The site on gamma-aminobutyric acid receptor-associated protein-like 1, from Osteoglossocephalai, poses a mixed chemical problem. Its strands and helices present aliphatic and aromatic side chains among many basic residues and a few acidic ones, so a binder has to cover nonpolar surface while accommodating the charges around it. The binder here is an antibody Fv.

Target sequence: MSSQYQRSVPVEVRRAEGERVRAKHPDKIPIIVERAQRSRAPELDKKKYLVPSDLTVGQLCFLIRQRVSLRPEEALFFFVNNSLPPSSSPLSAVYEEHHEEDLFLYMTYSNESVYGA

Starting design: VH: QVQLVESGGGVVRPGRSLRLSCAASGFTFSRNNMNWVRQAPGKGLEWVAYINDNSDEIYYRDSVKGRFTISRDDSKNTLYLQMNSLRTEDTAVYYCARATRILDIDDDGSYQIDVWGLGTTVTVSS VL: DIVMTQSPLSLSVTPGEPASISCRSSQSLLDSYKMLALDWYLQKPGHSPQLLIYLAALRASGVPDRFSGSGSGTEYTLKISRVEAEDVGVYYCMQTLQTRFTFGQGTKLEIK

Predicted starting complex, target first:
Amino acid sequence: MSSQYQRSVPVEVRRAEGERVRAKHPDKIPIIVERAQRSRAPELDKKKYLVPSDLTVGQLCFLIRQRVSLRPEEALFFFVNNSLPPSSSPLSAVYEEHHEEDLFLYMTYSNESVYGA
Amino acid sequence: QVQLVESGGGVVRPGRSLRLSCAASGFTFSRNNMNWVRQAPGKGLEWVAYINDNSDEIYYRDSVKGRFTISRDDSKNTLYLQMNSLRTEDTAVYYCARATRILDIDDDGSYQIDVWGLGTTVTVSS
Amino acid sequence: DIVMTQSPLSLSVTPGEPASISCRSSQSLLDSYKMLALDWYLQKPGHSPQLLIYLAALRASGVPDRFSGSGSGTEYTLKISRVEAEDVGVYYCMQTLQTRFTFGQGTKLEIK
């Protein structure tokens, strides 16, 4: 499934930015974080992020929860290629396995544990 | 690997000058914000000066303003601190430190000091 | 400048017992992205400072899970659930809301 960012920005522009960011910050991971299309979770006002390479999926989830002001009892799930990566995984490992041709890692979040719900 | 190595410290008398250097490696120096932080013997950490990546934002702590000049040479991957009119209270270990933004691809957001050098000692005594 | 005030300034702890260090800021450290711009550093004897906690609550790489951070607004806390001998050193909070970074005075942790 293509992301909203991929549909709105040409691949050559995205790749040029990905190459620039990776060269400038080899110790960081460029990520596109978007809300799943049918999720009722609050939408982020910013989708492009640059994070430390050893930040875990769980830590990213914590930061995004803070940005959207979720209450502790409200659930948030992160997806890469329609599956739930382990919360203990470092983003560098997720990136190596799942980054796109434009050198970004694409992640979506949802209030439900089933992608696209 | 990311590394910061300071040099140029020494023993000088009050009123004299020193220039500190910090050699950076393992990252794109020209795209990163840099700081000097110092620590007097037996005392806490004290921020001294900041310079952003394109040198258009420069800040100093008040006690050094007008006496110290932070600068960078991106072609040499080197940060500098020119310290003029040195005083005994400037005696400290001086650390070079990289400040980087978290959650920020567009230069917005919170900062972190994620890399510290080994430090170089400046002693100002008569 | 934002004033950072730590307490206690010295702490002596029996190994295996918890420790708690407080940091208060002269103004809220909540940034425009709803992140808490507060970091914790440990300086072990004879070493450069090392980052322990960033954004008030996130552990840096290689930091054991016995370290935790919390807080909001102007009040922040670093906790060590079980102090070990390697935890000896001086702990600093630092605000990152403004690029004119400011540190707390430091808290020296010693083993009884």
């Amino acid at each position: 499934m293509s992301s909203q960012y991929q549909r709105s920005v040409p691949v050559e522009v995205r790749r040029a930015e990905g190459e620039r960011v990776r060269a400038k910050h080899p110790d960081k991971i460029p990520i596109i974080v978007e809300r799943a299309q049918r999720s009722r979770a609050p939408e982020l006002d910013k989708k492009k992020y640059l994070v430390p390479s050893d930040l875990t999926v769980g830590q990213l989830c914590f930061l995004i929860r803070q940005r959207v002001s979720l209450r502790p009892e409200e659930a948030l799930f992160f997806f890469v290629n329609n599956s739930l990566p382990p919360s203990s995984s470092p983003l560098s490992a997720v990136y190596e396995e799942h980054h796109e041709e434009d050198l970004f890692l694409y992640m979506t979040y949802s209030n439900e544990s089933v992608y696209g719900a | 690997q990311v590394q910061l190595v300071e040099s140029g410290g020494g023993v000088v008398r009050p009123g004299r000058s020193l220039r500190l250097s910090c050699a950076a490696s393992g990252f794109t120096f020209s795209r990163n914000n840099m700081n000097w932080v110092r620590q007097a013997p037996g005392k806490g950490l004290e921020w001294v000066a900041y310079i952003n990546d394109n040198s258009d934002e420069i800040y100093y702590r008040d006690s050094v303003k007008g006496r110290f000049t932070i600068s960078r040479d991106d072609s040499k991957n080197t940060l500098y601190l020119q310290m003029n009119s040195l005083r005994t209270e400037d005696t400290a270990v001086y650390y070079c430190a990289r400040a980087t933004r978290i959650l920020d691809i567009d230069d917005d957001g919170s900062y972190q000091i994620d890399v510290w050098g080994l430090g170089t000692t400046v002693t100002v005594s008569s | 400048d934002i004033v950072m005030t730590q307490s206690p300034l010295s702490l002596s702890v029996t190994p295996g017992e918890p420790a708690s260090i407080s940091c208060r800021s002269s103004q809220s450290l909540l940034d425009s992205y709803k992140m808490l711009a507060l970091d914790w550093y440990l300086q072990k004897p004879g070493h450069s400072p090392q980052l322990l906690i960033y954004l008030a609550a996130l552990r840096a790489s290689g930091v054991p899970d016995r370290f935790s951070g919390s807080g909001s607004g102007t009040e922040y806390t670093l906790k060590i659930s079980r102090v070990e001998a390697e935890d000896v050193g001086v702990y600093y909070c630092m605000q990152t809301l403004q690029t004119r970074f400011t540190f707390g005075q430091g808290t020296k942790l010693e083993i009884k």

Binder residues are marked HC (heavy chain) or LC (light chain), unmarked residues belong to the target, and numbering is sequential along each chain. Each trial edits the baseline, the best design so far. All structures and effects on binding are computed estimates, not measurements.

## Trial 1: HC R101P/LC L58K

It would seem that HC R101P/LC L58K leaves predicted affinity lower. In the baseline, HC R101 only grazes K28 and L50, while LC L58 rests against Q59, F62 and L63. The variant cannot be placed reliably on the target, so its contacts offer no explanation. Proline may distort CDR-H3, or lysine may suit the largely nonpolar patch poorly. Neither edit is kept.

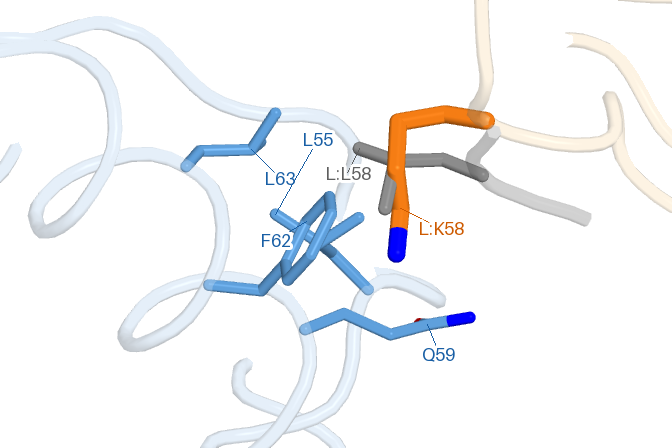
LC L58K beside L55, Q59, F62 and L63, with the old side chain gray, the new one orange and target residues blue. In every panel, a dashed line is a polar contact in that particular model; some don't hold up in repeat predictions, and the text doesn't count them.

## Trial 2: HC R101I/LC Y33D

The pair HC R101I/LC Y33D is predicted to outperform the baseline by a wide margin. In CDR-L1, LC Y33 lay against R67, whereas LC D33 forms a salt bridge with K46 and a backbone hydrogen bond to R67. HC I101 makes only glancing contact, but the edit removes a positive charge near K28. Nearby, HC T100 now hydrogen-bonds to K28 and HC I102 meets P52, while D27 loses both its salt bridge with HC R98 and its like-charge neighbour HC D114.

Both edits plausibly suit a basic surface, though their contributions cannot be separated. Both are carried forward.

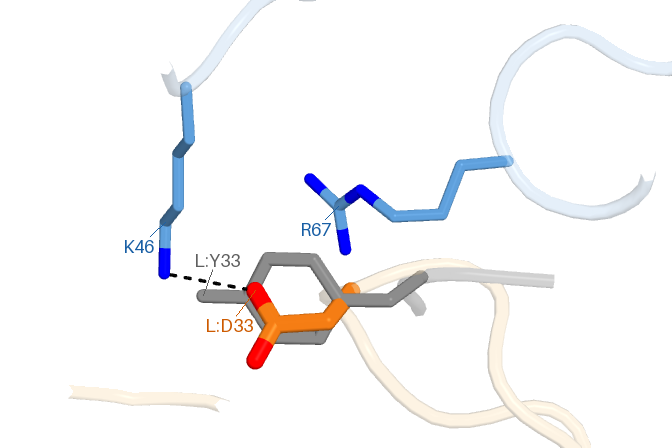
LC Y33D with target residues K46 and R67.

## Trial 3: LC L58I

Once LC L58I is introduced, the Fv becomes a tighter binder in the prediction. Both side chains contact Q59, F62 and L63 from CDR-L2, and elsewhere HC D107 loses a hydrogen bond to H25. These contacts do not explain the gain, although isoleucine's branching may fit the helix better. The edit joins the baseline.

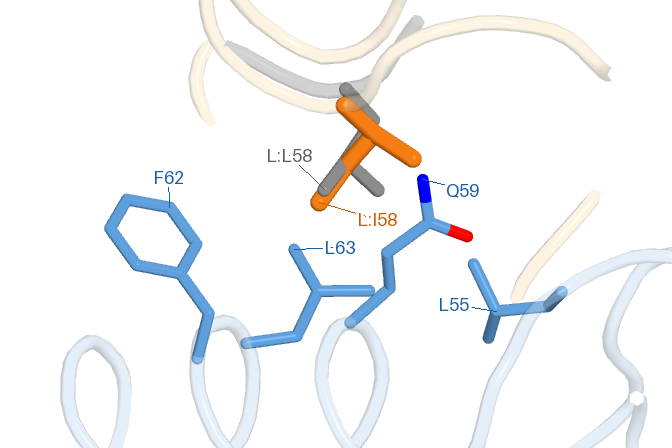
LC L58I with target residues L55, Q59, F62 and L63.

## Trial 4: LC Y54A/LC S61D

The change is LC Y54A/LC S61D, and the computed outcome is a steep decline in binding. The framework residue LC Y54 sits against P52, a contact that alanine does not maintain. LC S61 touches D54, so aspartate there brings negative charges together. Contacts with A23, K24 and L63 are also lost elsewhere. Lost packing and repulsion may both contribute, and the pair is dropped.

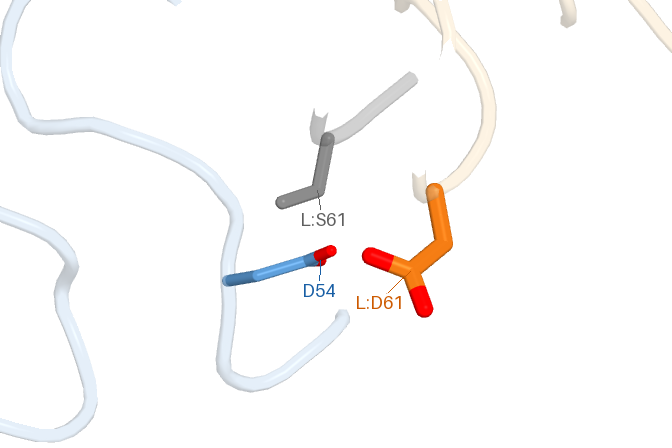
LC S61D with target residue D54.

## Trial 5: HC I102M

HC I102M appears to leave predicted affinity lower. Isoleucine at this CDR-H3 position lies against P52, while methionine merely brushes L50 and V51. HC I105 gains contact with L50, apparently too little to compensate. The compact, branched side chain probably fits the proline ring better, and it stays.

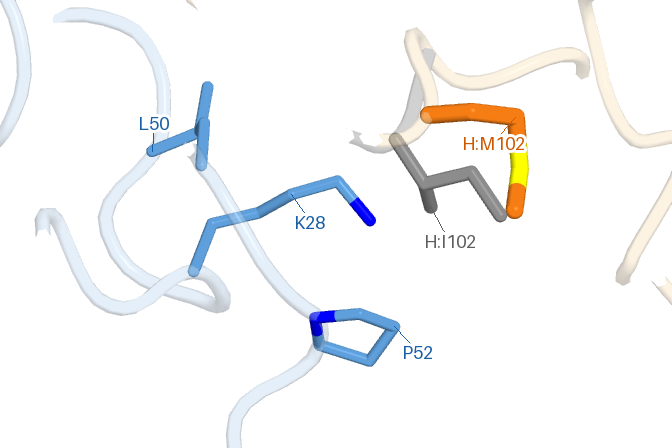
HC I102M with target residues K28, L50 and P52.

## Trial 6: HC D104Q

Set against the baseline, HC D104Q is predicted to perform far better. The aspartate, paired with K46 in the starting design, by now only skims L50. Glutamine rests on L50, and their backbones form a hydrogen bond. HC I102 also gains a backbone hydrogen bond to K28, although contacts with A23, K24 and L63 are lost elsewhere. A neutral side chain may let CDR-H3 settle more closely along the target strand. The edit is carried forward.

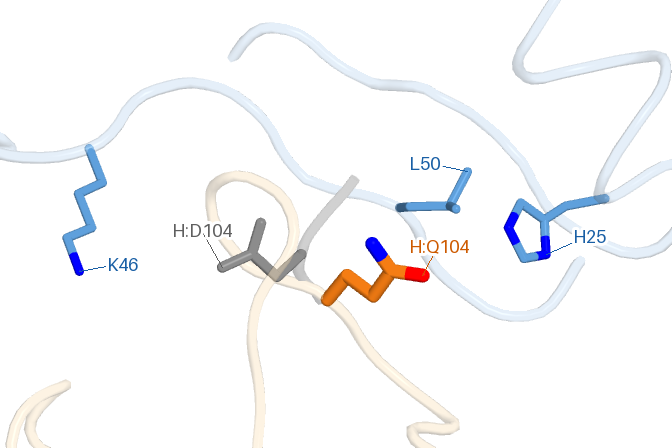
HC D104Q with target residues H25, K46 and L50.

## Trial 7: HC T100D

With HC T100D in place, the modelled binder is neither appreciably tighter nor weaker. Neither side chain holds a stable contact with the target. Changes elsewhere may offset each other: HC D108 gains a salt bridge with K46, for example, while HC I102 loses its bond to K28. The baseline stands.

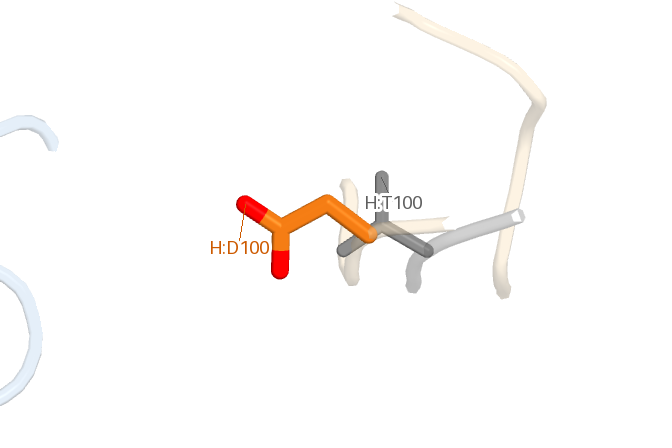
HC T100D, with no target residue near enough to be drawn.

## Trial 8: HC L103G/HC I105V

The binder receives HC L103G/HC I105V, and predicted binding falls sharply. HC L103 had covered V51 and L63, whereas glycine offers only a backbone hydrogen bond with L50. HC I105 lay against K46, Y49 and R67; in a shifted pose, valine meets E17, V21, K48 and Y49. Some earlier contacts return, but HC I101 and HC I102 lose their backbone bonds to K28, as does HC Q104 to L50. Reduced nonpolar bulk and added flexibility may unseat the loop, though neither edit is tested alone. Both are discarded.

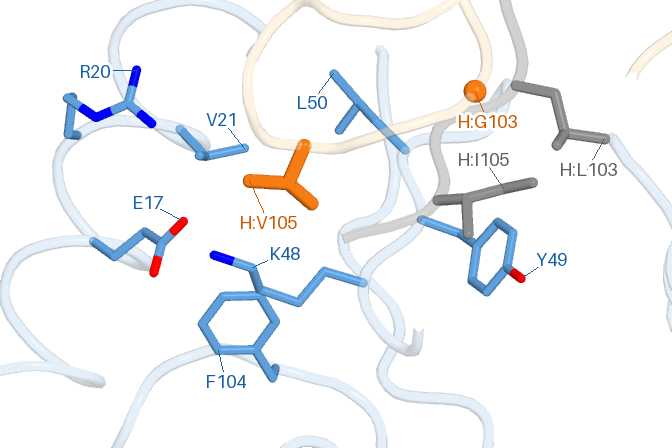
HC L103G/HC I105V, with the old binder laid onto the new pose, near E17, R20, V21, K48, Y49, L50 and F104.

## Trial 9: LC K34R

It would seem that LC K34R leaves predicted affinity about where it was. Arginine preserves lysine's backbone hydrogen bond to Q66 and its contact with R67, and adds a hydrogen bond to S69. That bond may do little more than replace one to water. The lysine is retained.

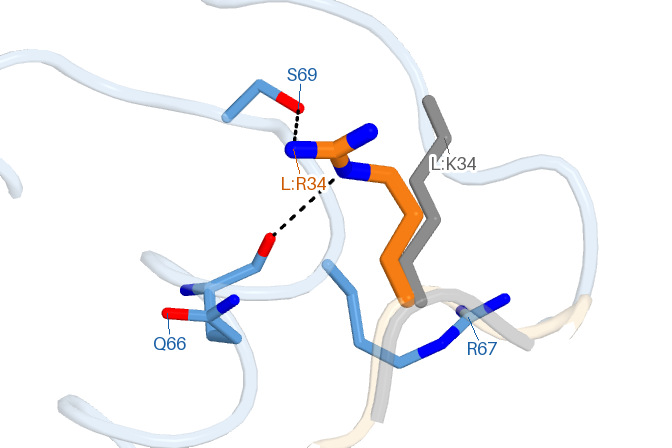
LC K34R with target residues Q66, R67 and S69.

## Trial 10: HC R31N

HC R31N roughly matches the baseline in computed binding. This CDR-H1 arginine only just reaches K24, and asparagine makes no lasting contact, so there is probably little to lose. HC D108 pairs with K46 and HC D107 no longer sits near E17, without evident benefit. The edit is not adopted.

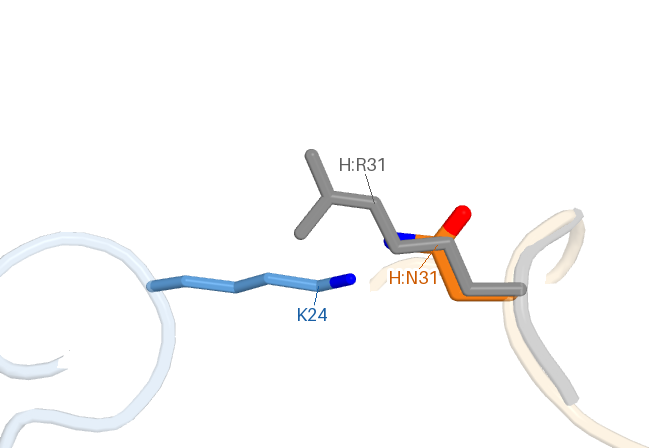
HC R31N with target residue K24.

## Trial 11: HC T100D/LC K34R

Once HC T100D/LC K34R is introduced, the Fv is expected to bind about as tightly as before. LC R34 adds hydrogen bonds to S69 and the Q66 backbone, while HC D100 comes near the like-charged D27, where threonine had no stable contact. Each edit is neutral alone, and combining them reveals no synergy. The baseline is unchanged.

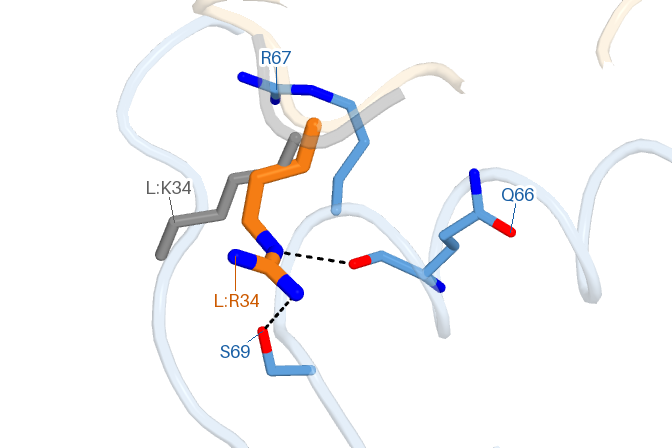
LC K34R, from the paired edit, with Q66, R67 and S69.

## Trial 12: LC L36Y

The edit is LC L36Y, and the predicted result is essentially no change in binding. Leucine and tyrosine both lean on Q66, and the ring and hydroxyl find no new partner. Either side chain seems adequate, and leucine stays.

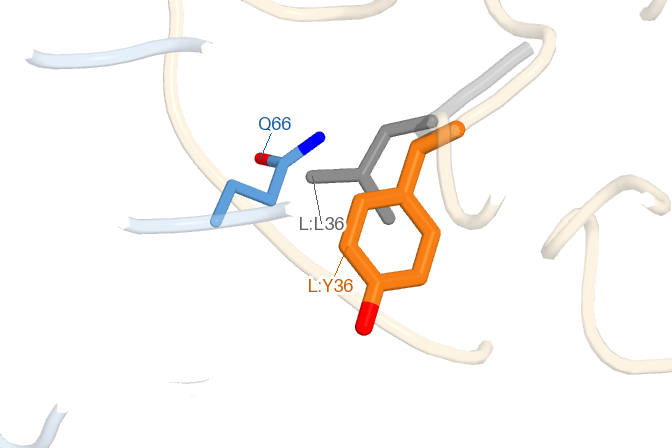
LC L36Y with target residue Q66.

## Trial 13: HC R31N/LC K34R

HC R31N/LC K34R appears to leave modelled affinity much as it was. HC N31 grazes K24 as the arginine did, and LC R34 again adds bonds to S69 and the Q66 backbone. The result agrees with the single edits, and neither is kept.

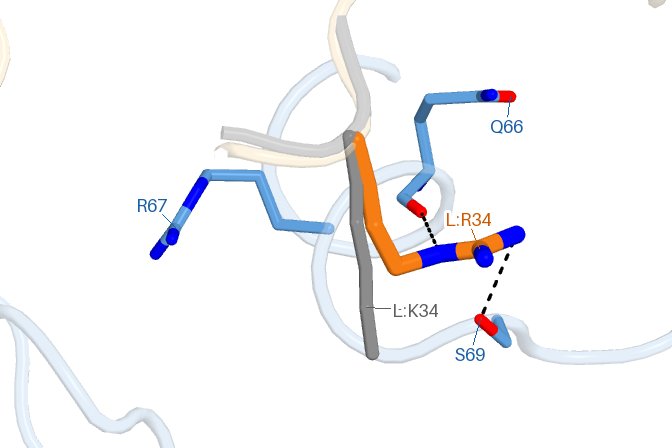
LC K34R beside target residues Q66, R67 and S69.

## Trial 14: LC R59S

LC R59S stands about level with the baseline in predicted binding. Both side chains make only marginal contact with the target's Q59, suggesting that this CDR-L2 position contributes little. The baseline keeps arginine.

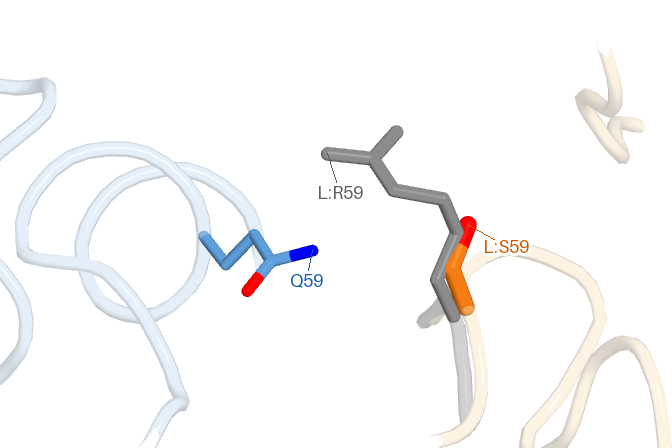
LC R59S with target residue Q59.

## Trial 15: HC I105D

With HC I105D introduced, the Fv is predicted to be a much weaker binder. Isoleucine fits against K46, Y49 and R67. Aspartate still touches K46 and forms a salt bridge with R67, but gives up Y49. HC D106 also loses its contact with K46 and its backbone pairing with K48, and HC I102 loses its bond to K28. The position probably needs nonpolar bulk against the tyrosine ring and the aliphatic stems of the basic residues, which a complementary charge cannot supply. The edit is dropped.

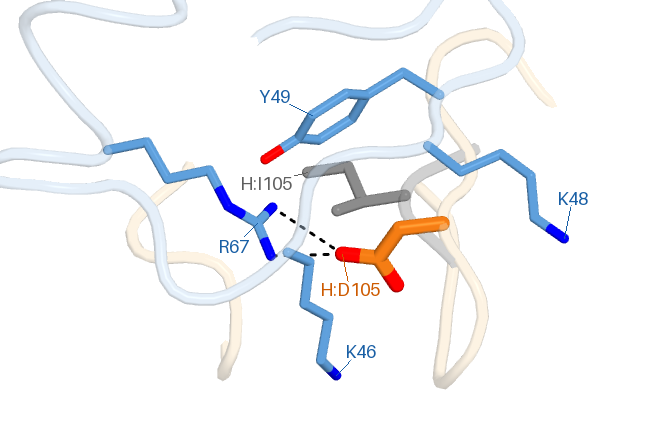
HC I105D with target residues K46, K48, Y49 and R67.

## The resulting interface

The overall best design is the baseline set in trial 6, carrying HC R101I/HC D104Q/LC Y33D/LC L58I. It is predicted to bind far better than the start, and its interface is modelled with confidence.

Final design: VH: QVQLVESGGGVVRPGRSLRLSCAASGFTFSRNNMNWVRQAPGKGLEWVAYINDNSDEIYYRDSVKGRFTISRDDSKNTLYLQMNSLRTEDTAVYYCARATIILQIDDDGSYQIDVWGLGTTVTVSS VL: DIVMTQSPLSLSVTPGEPASISCRSSQSLLDSDKMLALDWYLQKPGHSPQLLIYLAAIRASGVPDRFSGSGSGTEYTLKISRVEAEDVGVYYCMQTLQTRFTFGQGTKLEIK

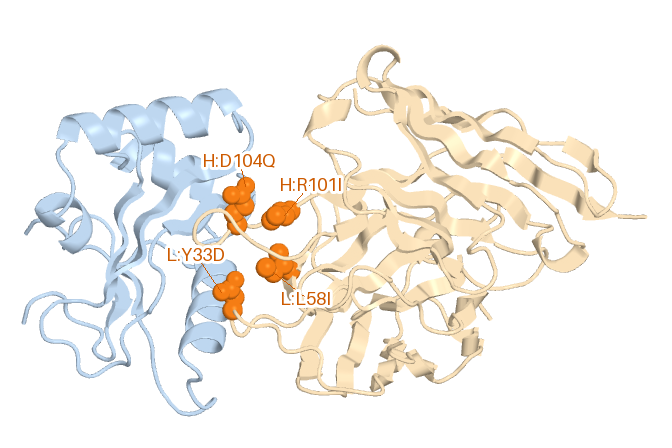
The whole final complex, with the target pale blue, the binder pale orange and side chains that differ from the start as orange spheres.

The predictions favor a CDR-H3 with an uncharged core and a backbone that hydrogen-bonds to the target: HC I101 and HC I102 to K28, HC Q104 to L50, and HC D106 to K48. Branched nonpolar side chains supply much of the packing, with HC I102 on P52, HC L103 on V51 and L63, and HC I105 on K46, Y49 and R67. At HC 104, glutamine is strongly preferred to aspartate.

On the light chain, the favored design covers L55, F62 and L63 with the nonpolar LC I58, LC A57 and LC M35, respectively. It pairs the acidic LC D33 with K46, an edit tested only alongside HC R101I, and the neutral LC S61 with D54. The edits tried at HC 31, HC 100, LC 34, LC 36 and LC 59 make little predicted difference, even when they add hydrogen bonds.

The predictions disfavor methionine at HC 102 and aspartate at HC 105. As pairs, they also disfavor shrinking HC L103 and HC I105, proline at HC 101 with lysine at LC 58, and removing the LC Y54 ring while placing an acid beside D54. Although the site is basic, they favor keeping its nonpolar contacts and backbone pairing over trading them for a salt bridge in the CDR-H3 core.